Interviewer: The target is restriction endonuclease subunit S from Lentilactobacillus parabuchneri: MTEIKQPKLRFSGFTDPWEQRKLGDVTRIIGGGTPDSHNPQYWNGEVNWFTPTEIDGSHYVKFSKRKITKEGLKKSSAKLLPAGSVLLTSRATIGDMAIILKPSATNQGFQSIATNANISNEFIYAMEPKIKAYALKHAAGSTFLEISSHEVKNMKIPFPSYDEQSKLGDLSVTIGNLIAANQDKINQLKQLKKLLMQKIFSQEWRFKGFTDPWYTRKCQNGTFAEVR

The starting binder is a nanobody, numbered sequentially rather than by an antibody scheme: EVQLVESGGGLVQPGGSLRLSCAASGYTDRIAGNGWYRQAPGKGREFVAAIYRSGGTNYADSVKGRFTISRDNSKNTVYLQMNSLRAEDTAVYYCAAEDDGDLDKLYWGQGTQVTVSS

The predicted pose of the binder on its target:
Amino acid sequence: MTEIKQPKLRFSGFTDPWEQRKLGDVTRIIGGGTPDSHNPQYWNGEVNWFTPTEIDGSHYVKFSKRKITKEGLKKSSAKLLPAGSVLLTSRATIGDMAIILKPSATNQGFQSIATNANISNEFIYAMEPKIKAYALKHAAGSTFLEISSHEVKNMKIPFPSYDEQSKLGDLSVTIGNLIAANQDKINQLKQLKKLLMQKIFSQEWRFKGFTDPWYTRKCQNGTFAEVR
Amino acid sequence: EVQLVESGGGLVQPGGSLRLSCAASGYTDRIAGNGWYRQAPGKGREFVAAIYRSGGTNYADSVKGRFTISRDNSKNTVYLQMNSLRAEDTAVYYCAAEDDGDLDKLYWGQGTQVTVSS
């Protein structure tokens, strides 16, 4: 039975209730694997192979630090994810997400989400705070914590129509682009501040209207009164 | 390769406190998470606490509220602050690190003895 929810804020023109669905019922949840690290035939190929620490808050990822060969993919538990899939870290950094720009594999620290024509990957990505909260709550293990494929598949997500998903995804992308652009500006302003303070304290630059030289006071000894 | 060295163990009275340190060296950029484990005489190694690169933490039920795991990234060092120590906390404490590339590969320290005795 699907639970029905109504959001408090909505794009105009959408009135249907959102429908609660299990993530595994509407998407494919795909784990990863690690080819034998001692077999050089499996490494330094053309297939991206992401690890959890490479998921650093960037919305999209295109290239992994390490790559595997087609043979490495075939001879391991690694699976090839289609471009547009949403990586979801399940170990090491639980609940972090990124969208892959190229077909890619991952190590075993992911339970990634391959979407379809009815489910917007950008909508799934926009749900990251809710998905991460769920993942952290349902993580378990006797060594390091992880969220299982089973728990990810059982996560209930409220889904609107594809058209509404798409508009929400577009909003998320737009806001993400603005955040990235502002981060770049912040970095540039920090560099400019550093250079300006350098120039001011070295007396190479002055604000307009301040022309007096910086000067050092010297104490003269008190013998002037004795010289006549 | 990553090497882990524990320190800070010792003899302490019940109710006392100790702070364990785990210094990491080598290719520390490969560390995805750090944890503490302990092994009492005649028992298996058991989980105590973990801290992940994201800053998230997890504790065994037996130590919640008494132990705190923390990390100083500038020193590549993980700490375990142990308060309100009890006799059942007596064990060799091991630092562990999870390899980001092969998450089934764990790095282990040599251990530091903690003894809680009147």
């Amino acid at each position: 039975m699907t639970e029905i929810k109504q959001p408090k804020l909505r794009f105009s023109g959408f009135t249907d209730p959102w429908e609660q669905r299990k993530l595994g019922d509407v998407t494919r949840i795909i784990g990863g694997g690690t080819p034998d690290s001692h077999n050089p035939q499996y490494w330094n190929g053309e297939v991206n192979w992401f690890t959890p620490t490479e998921i650093d808050g960037s919305h999209y990822v295109k290239f992994s630090k390490r790559k595997i060969t087609k043979e490495g993919l075939k001879k391991s538990s690694a699976k090839l994810l289609p471009a547009g899939s949403v990586l979801l870290t399940s170990r090491a950094t639980i609940g972090d997400m990124a969208i892959i720009l190229k077909p890619s594999a991952t190590n075993q620290g992911f339970q990634s989400i391959a979407t379809n024509a009815n489910i917007s990957n950008e909508f799934i990505y926009a749900m990251e705070p809710k998905i991460k909260a769920y993942a952290l709550k349902h993580a378990a293990g006797s060594t390091f914590l992880e969220i299982s494929s089973h728990e990810v598949k059982n996560m209930k997500i409220p889904f609107p129509s594809y058209d509404e998903q798409s508009k929400l995804g577009d909003l998320s992308v737009t806001i993400g682009n603005l955040i990235a652009a502002n981060q770049d500006k912040i970095n540039q302003l920090k560099q400019l501040k550093k250079l300006l303070m350098q120039k001011i304290f070295s007396q190479e630059w002055r604000f307009k209207g301040f022309t007096d030289p910086w000067y050092t006071r010297k104490c003269q000894n008190g013998t002037f009164a004795e010289v006549r | 390769e990553v090497q882990l060295v524990e320190s800070g163990g010792g003899l302490v009275q019940p109710g006392g406190s100790l702070r364990l340190s785990c210094a990491a060296s080598g290719y520390t950029d490969r560390i995805a998470g750090n944890g503490w484990y302990r092994q009492a005489p005649g028992k298996g190694r058991e989980f105590v606490a973990a801290i992940y690169r994201s800053g998230g933490t997890n504790y065994a039920d037996s130590v919640k509220g008494r132990f705190t795991i923390s990390r100083d990234n500038s020193k590549n060092t993980v700490y375990l602050q142990m308060n309100s120590l009890r006799a059942e906390d007596t064990a060799v404490y091991y630092c562990a690190a999870e390899d980001d590339g092969d998450l089934d590969k764990l790095y282990w320290g040599q251990g530091t003895q903690v003894t809680v005795s009147s």

Where does it sit?

Designer: Mostly on loops. Its CDR3 meets target T51, T53, R91, N107 and Q108, while CDR2 lies against target A92, F144 and L145. Every structure and outcome here is predicted, not measured.

Interviewer: In the first round, do E to W at position 98 and L to Q at position 103 compromise recognition of the target?

Designer: Yes, predicted recognition suffers severely. Binder E98 forms a salt bridge with target R91 and touches F144, while binder L103 rests against target P52, R91 and Q108. The variant has no reliable placement, and neither replacement can be singled out.

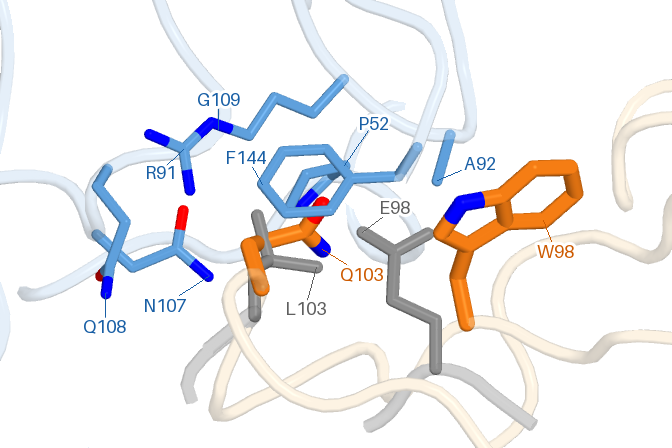
E to W at position 98 and L to Q at position 103, with old side chains gray, new ones orange, and target residues including R91 and F144 blue. Each close-up shows one of several predicted models, with close polar atoms joined by dashes; a bond that most other predictions lack is treated as absent in the text.

Interviewer: Would G to W at position 35 with D to K at position 100 hurt how the binder sticks?

Designer: Yes, it's predicted to hurt badly, leaving no dependable pose. Binder G35 grazes target F144, and binder D100 hydrogen-bonds to target T51 and T53. Added bulk or reversed charge could be responsible.

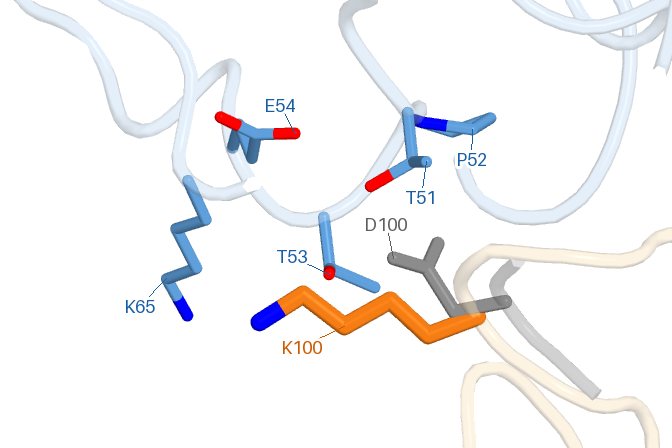
D to K at position 100, overlaid on the earlier pose, near target T51 and T53.

Interviewer: With G to E at position 35 and A to V at position 97, would it lose grip?

Designer: Yes, its modelled grip loosens greatly, and its placement becomes uncertain. Both original residues only brush target F144, so lost contacts explain little. Larger side chains may not fit there.

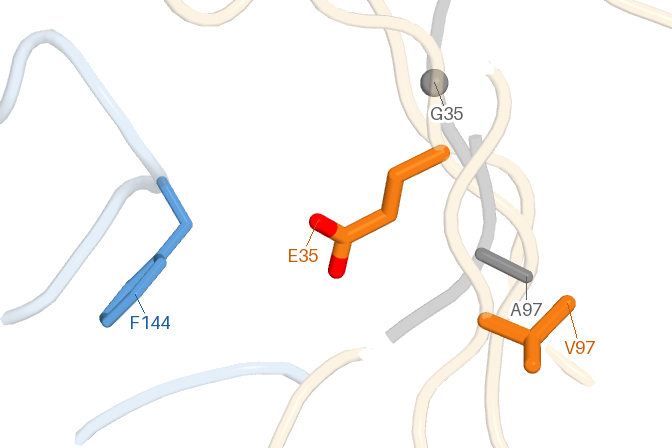
G to E at position 35 and A to V at position 97, beside target F144.

Interviewer: Does D to W at position 100 with L to D at position 103 bind more tightly or more loosely?

Designer: Far more loosely, by prediction. The original residues contact target T53 and R91 respectively, but there is no trustworthy new pose to compare. The starting design remains the incumbent.

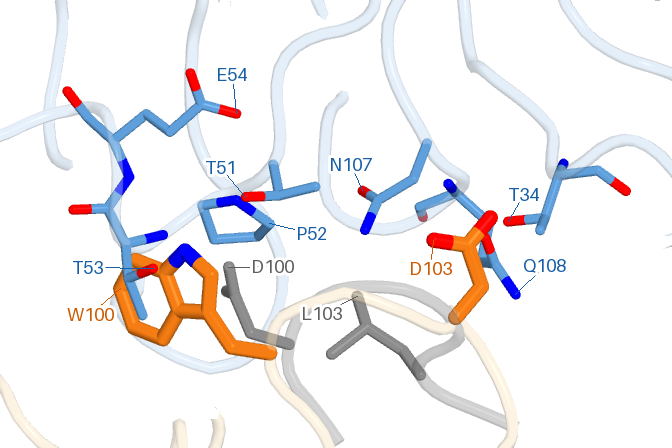
D to W at position 100 and L to D at position 103, overlaid on the earlier pose, near target T53 and Q108.

Interviewer: Does E to Q at position 98 compromise recognition?

Designer: No, predicted recognition improves, and this becomes the incumbent. Binder Q98 keeps touching target F144 but gives up the salt bridge. Framework F47 gains contact with target T143, while binder A32 loses its packing and Y37 its hydrogen bond. Those contacts don't explain the gain; perhaps a neutral amide is easier to bury.

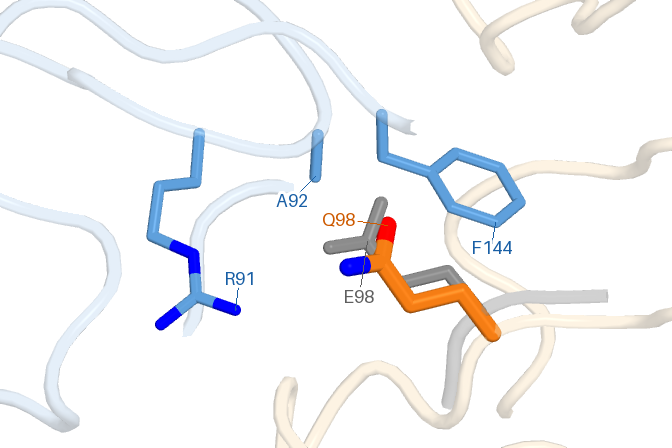
E to Q at position 98, with target R91, A92 and F144.

Interviewer: Would L to N at position 103 hurt how it sticks?

Designer: Yes, it's expected to hurt. Asparagine adds hydrogen bonds to target N107 and G109, but loses leucine's backbone bond to R91 and packing against Q108. The new polar contacts apparently don't compensate.

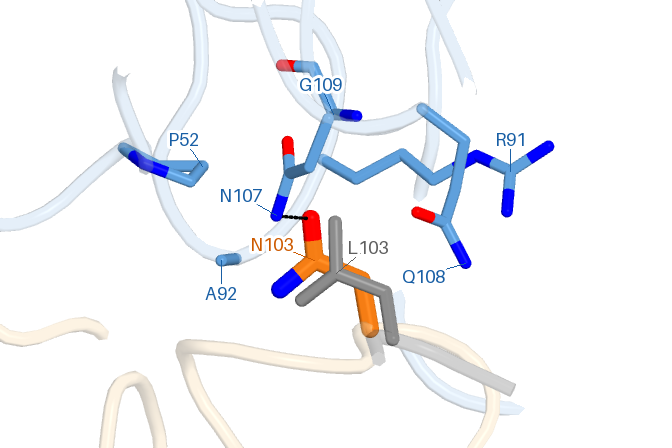
L to N at position 103, among target R91, N107, Q108 and G109.

Interviewer: With N to T at position 34 and G to L at position 56, would it lose grip?

Designer: No, its predicted grip tightens, and both carry forward. Binder position 34 skims target F144 either way. In CDR2, G56 has no steady partner, whereas leucine reaches target L136 and L145. Covering that hydrophobic patch plausibly helps, though neither replacement is tested alone.

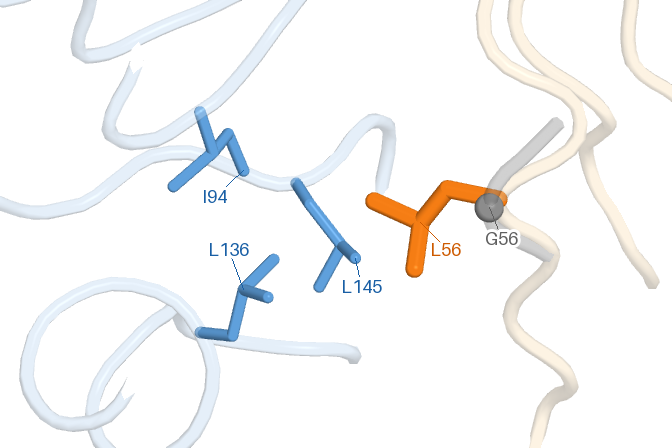
G to L at position 56, with target I94, L136 and L145.

Interviewer: Does Q to Y at position 98 with D to T at position 104 bind more tightly or more loosely than the incumbent?

Designer: Much more loosely in the prediction, with no convincing pose. Binder D104 pairs with target R91 and hydrogen-bonds to Q108. Threonine lacks its charge, and tyrosine may crowd target F144; either could matter.

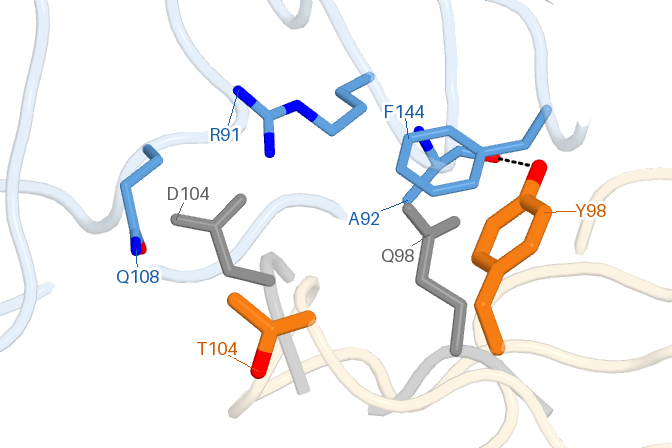
Q to Y at position 98 and D to T at position 104, near target R91, Q108 and F144.

Interviewer: Do N to Y at position 58 and G to Q at position 101 compromise recognition?

Designer: Yes, computed recognition declines. Binder Q101 keeps glycine's backbone bonds and adds contacts with target W49, T51 and R66. Binder Y58 stays against target L145 but drops the hydrogen bond to T143's backbone. That loss may outweigh the additions.

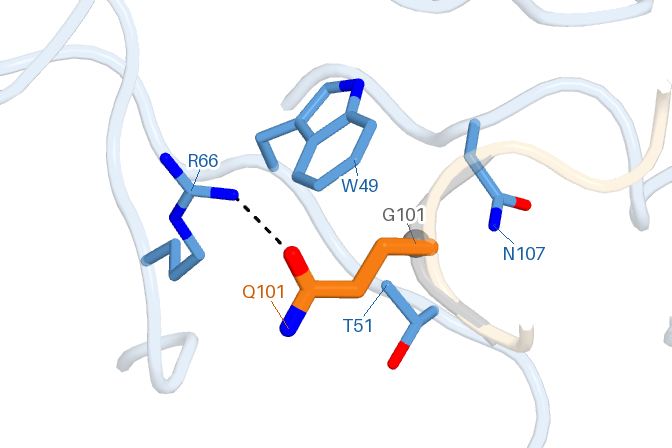
G to Q at position 101, with target W49, T51, R66 and N107.

Interviewer: Would Y to I at position 52 with D to E at position 100 hurt how it sticks?

Designer: No, it's predicted to help, and both join the incumbent. Binder I52 trades target L145 for I94, while binder R53 and S54 gain backbone-to-backbone bonds with target A92. Binder E100 repeats aspartate's contacts. The smaller isoleucine may let CDR2 settle closer.

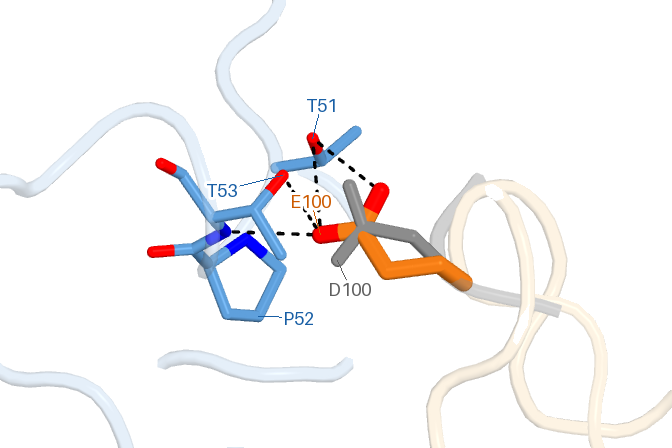
D to E at position 100, beside target T51, P52 and T53.

Interviewer: With Q to W at position 98 and E to L at position 100, would it lose grip?

Designer: Yes, its expected grip loosens drastically, and no clear pose emerges. Tryptophan may be too large for glutamine's place beside target F144, and leucine's side chain cannot hydrogen-bond to target T51 and T53.

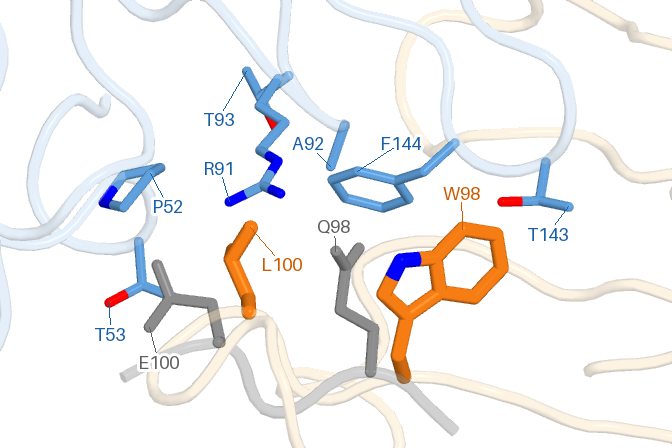
Q to W at position 98 and E to L at position 100, near target T53 and F144.

Interviewer: Does L to D at position 103 alone bind more tightly or more loosely?

Designer: Far more loosely, as modelled. Aspartate gains a salt bridge with target R91 but loses the packing and backbone bond there, and binder E100 loses a hydrogen bond to target T53. Stripping water from the charge probably costs more than the bridge returns.

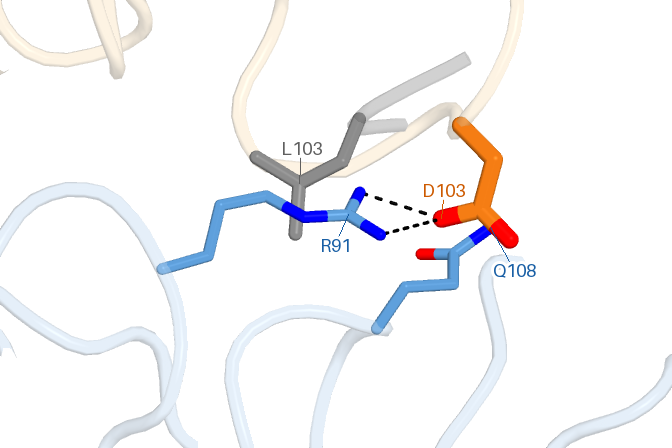
L to D at position 103, with the old binder overlaid on the new pose, beside target R91 and Q108.

Interviewer: Do E to L at position 100 and D to N at position 102 compromise recognition?

Designer: No, predicted recognition is about unchanged, so the incumbent stays. Binder L100 exchanges side-chain hydrogen bonds for added packing on target P52, and binder N102 still meets target T34 and Q108. This casts suspicion on tryptophan in the earlier W98 and L100 pairing.

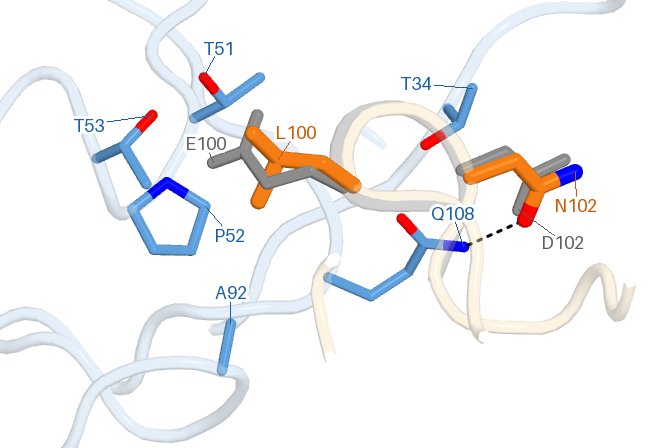
E to L at position 100 and D to N at position 102, with target T34, P52, T53 and Q108.

Interviewer: Would N to W at position 58 hurt how it sticks?

Designer: Yes, the predicted harm is large. Binder N58 now hydrogen-bonds to the backbone of target G141, S142 and T143. Tryptophan gains packing on target F144 but keeps only the G141 bond, and binder R53 loses its bond to target A92. A small amide seems to suit this exposed backbone.

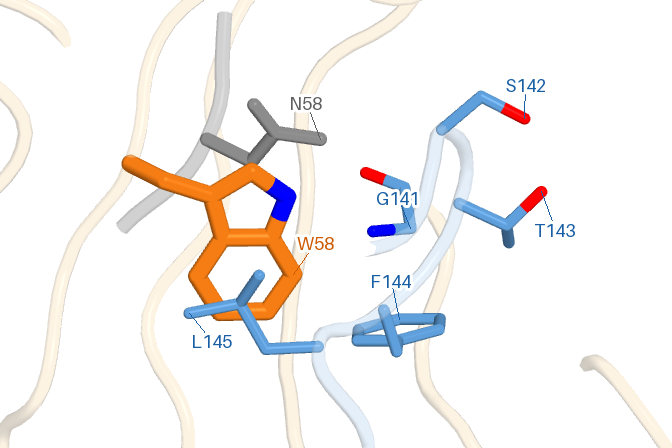
N to W at position 58, along target G141 through L145.

Interviewer: With S to D at position 54 and L to M at position 106, would it lose grip?

Designer: No, its computed grip stays about the same, and neither is kept. Binder D54 adds a bond to target I94's backbone but approaches target D96, whose like charge may offset it. Methionine touches target F144 as leucine does.

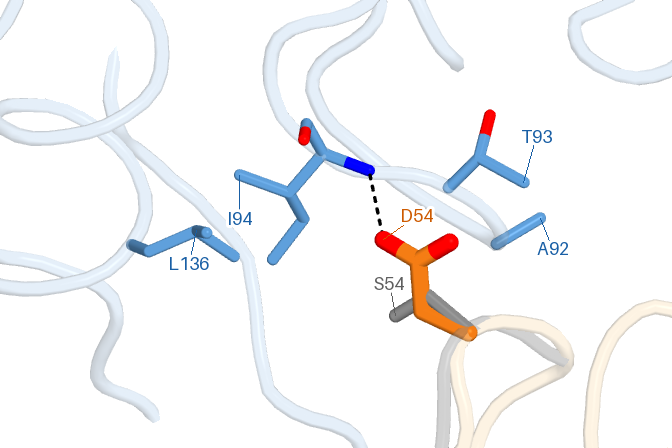
S to D at position 54, near target A92, T93 and I94.

Interviewer: Does E to D at position 100 bind more tightly or more loosely?

Designer: Neither; predicted binding is similar, and binder E100 stays. Both acids make the same contacts with target T51, T53 and N107. This reversal points to binder I52 as the source of their earlier joint gain.

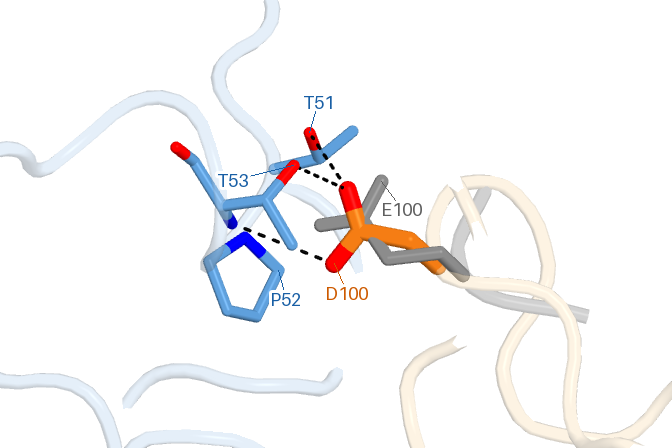
E to D at position 100, beside target T51, P52 and T53.

Interviewer: Do S to F at position 54 and L to Q at position 103 compromise recognition?

Designer: Yes, modelled recognition falls sharply. Binder F54 loses serine's backbone bond to target A92. Binder Q103 gains hydrogen bonds to target Q108 and G109 and contact with P52, but stops packing against Q108. Either replacement could be at fault.

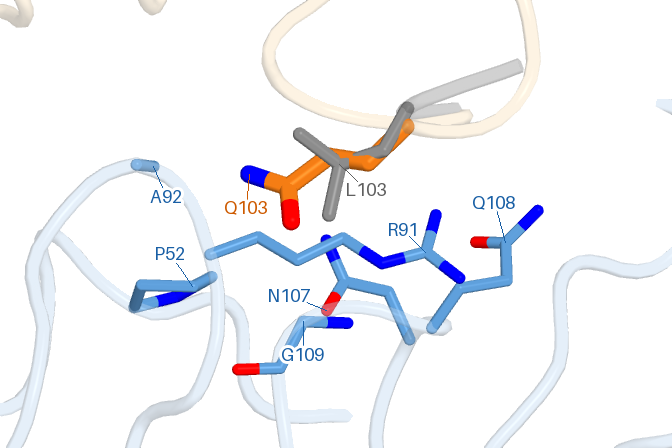
L to Q at position 103, among target P52, R91, Q108 and G109.

Interviewer: Which design is best overall?

Designer: The incumbent carrying T34, I52, L56, Q98 and E100, predicted to bind far better than the start, with a confidently modelled interface: EVQLVESGGGLVQPGGSLRLSCAASGYTDRIAGTGWYRQAPGKGREFVAAIIRSGLTNYADSVKGRFTISRDNSKNTVYLQMNSLRAEDTAVYYCAAQDEGDLDKLYWGQGTQVTVSS

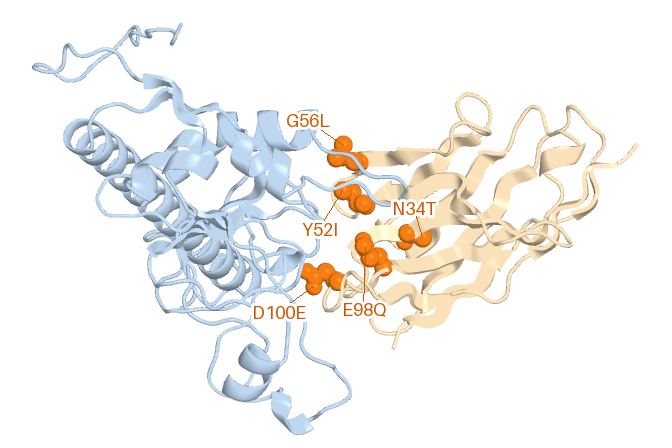
The final complex, target pale blue and binder pale orange, with side chains that differ from the start as orange spheres.

Interviewer: What does this target want from a binder?

Designer: In CDR2, the predictions favor aliphatic I52 and L56 against the target's hydrophobic I94, L136, F144 and L145. They also favor keeping hydrogen bonds to the target's backbone, from binder R53 and S54 to A92 and from the small amide of binder N58 to G141 through T143.

In CDR3, they favor neutral Q98 beside target F144 and nonpolar L103 against target R91 and Q108, with binder D104 retained for its salt bridge. Binder position 100 accepts either acid, or leucine when paired with N102.

They disfavor polar replacements at binder position 103 and aromatics at 58, even when new contacts appear. Aromatics at 98 and larger residues at 35 also look risky, though that evidence comes only from paired replacements.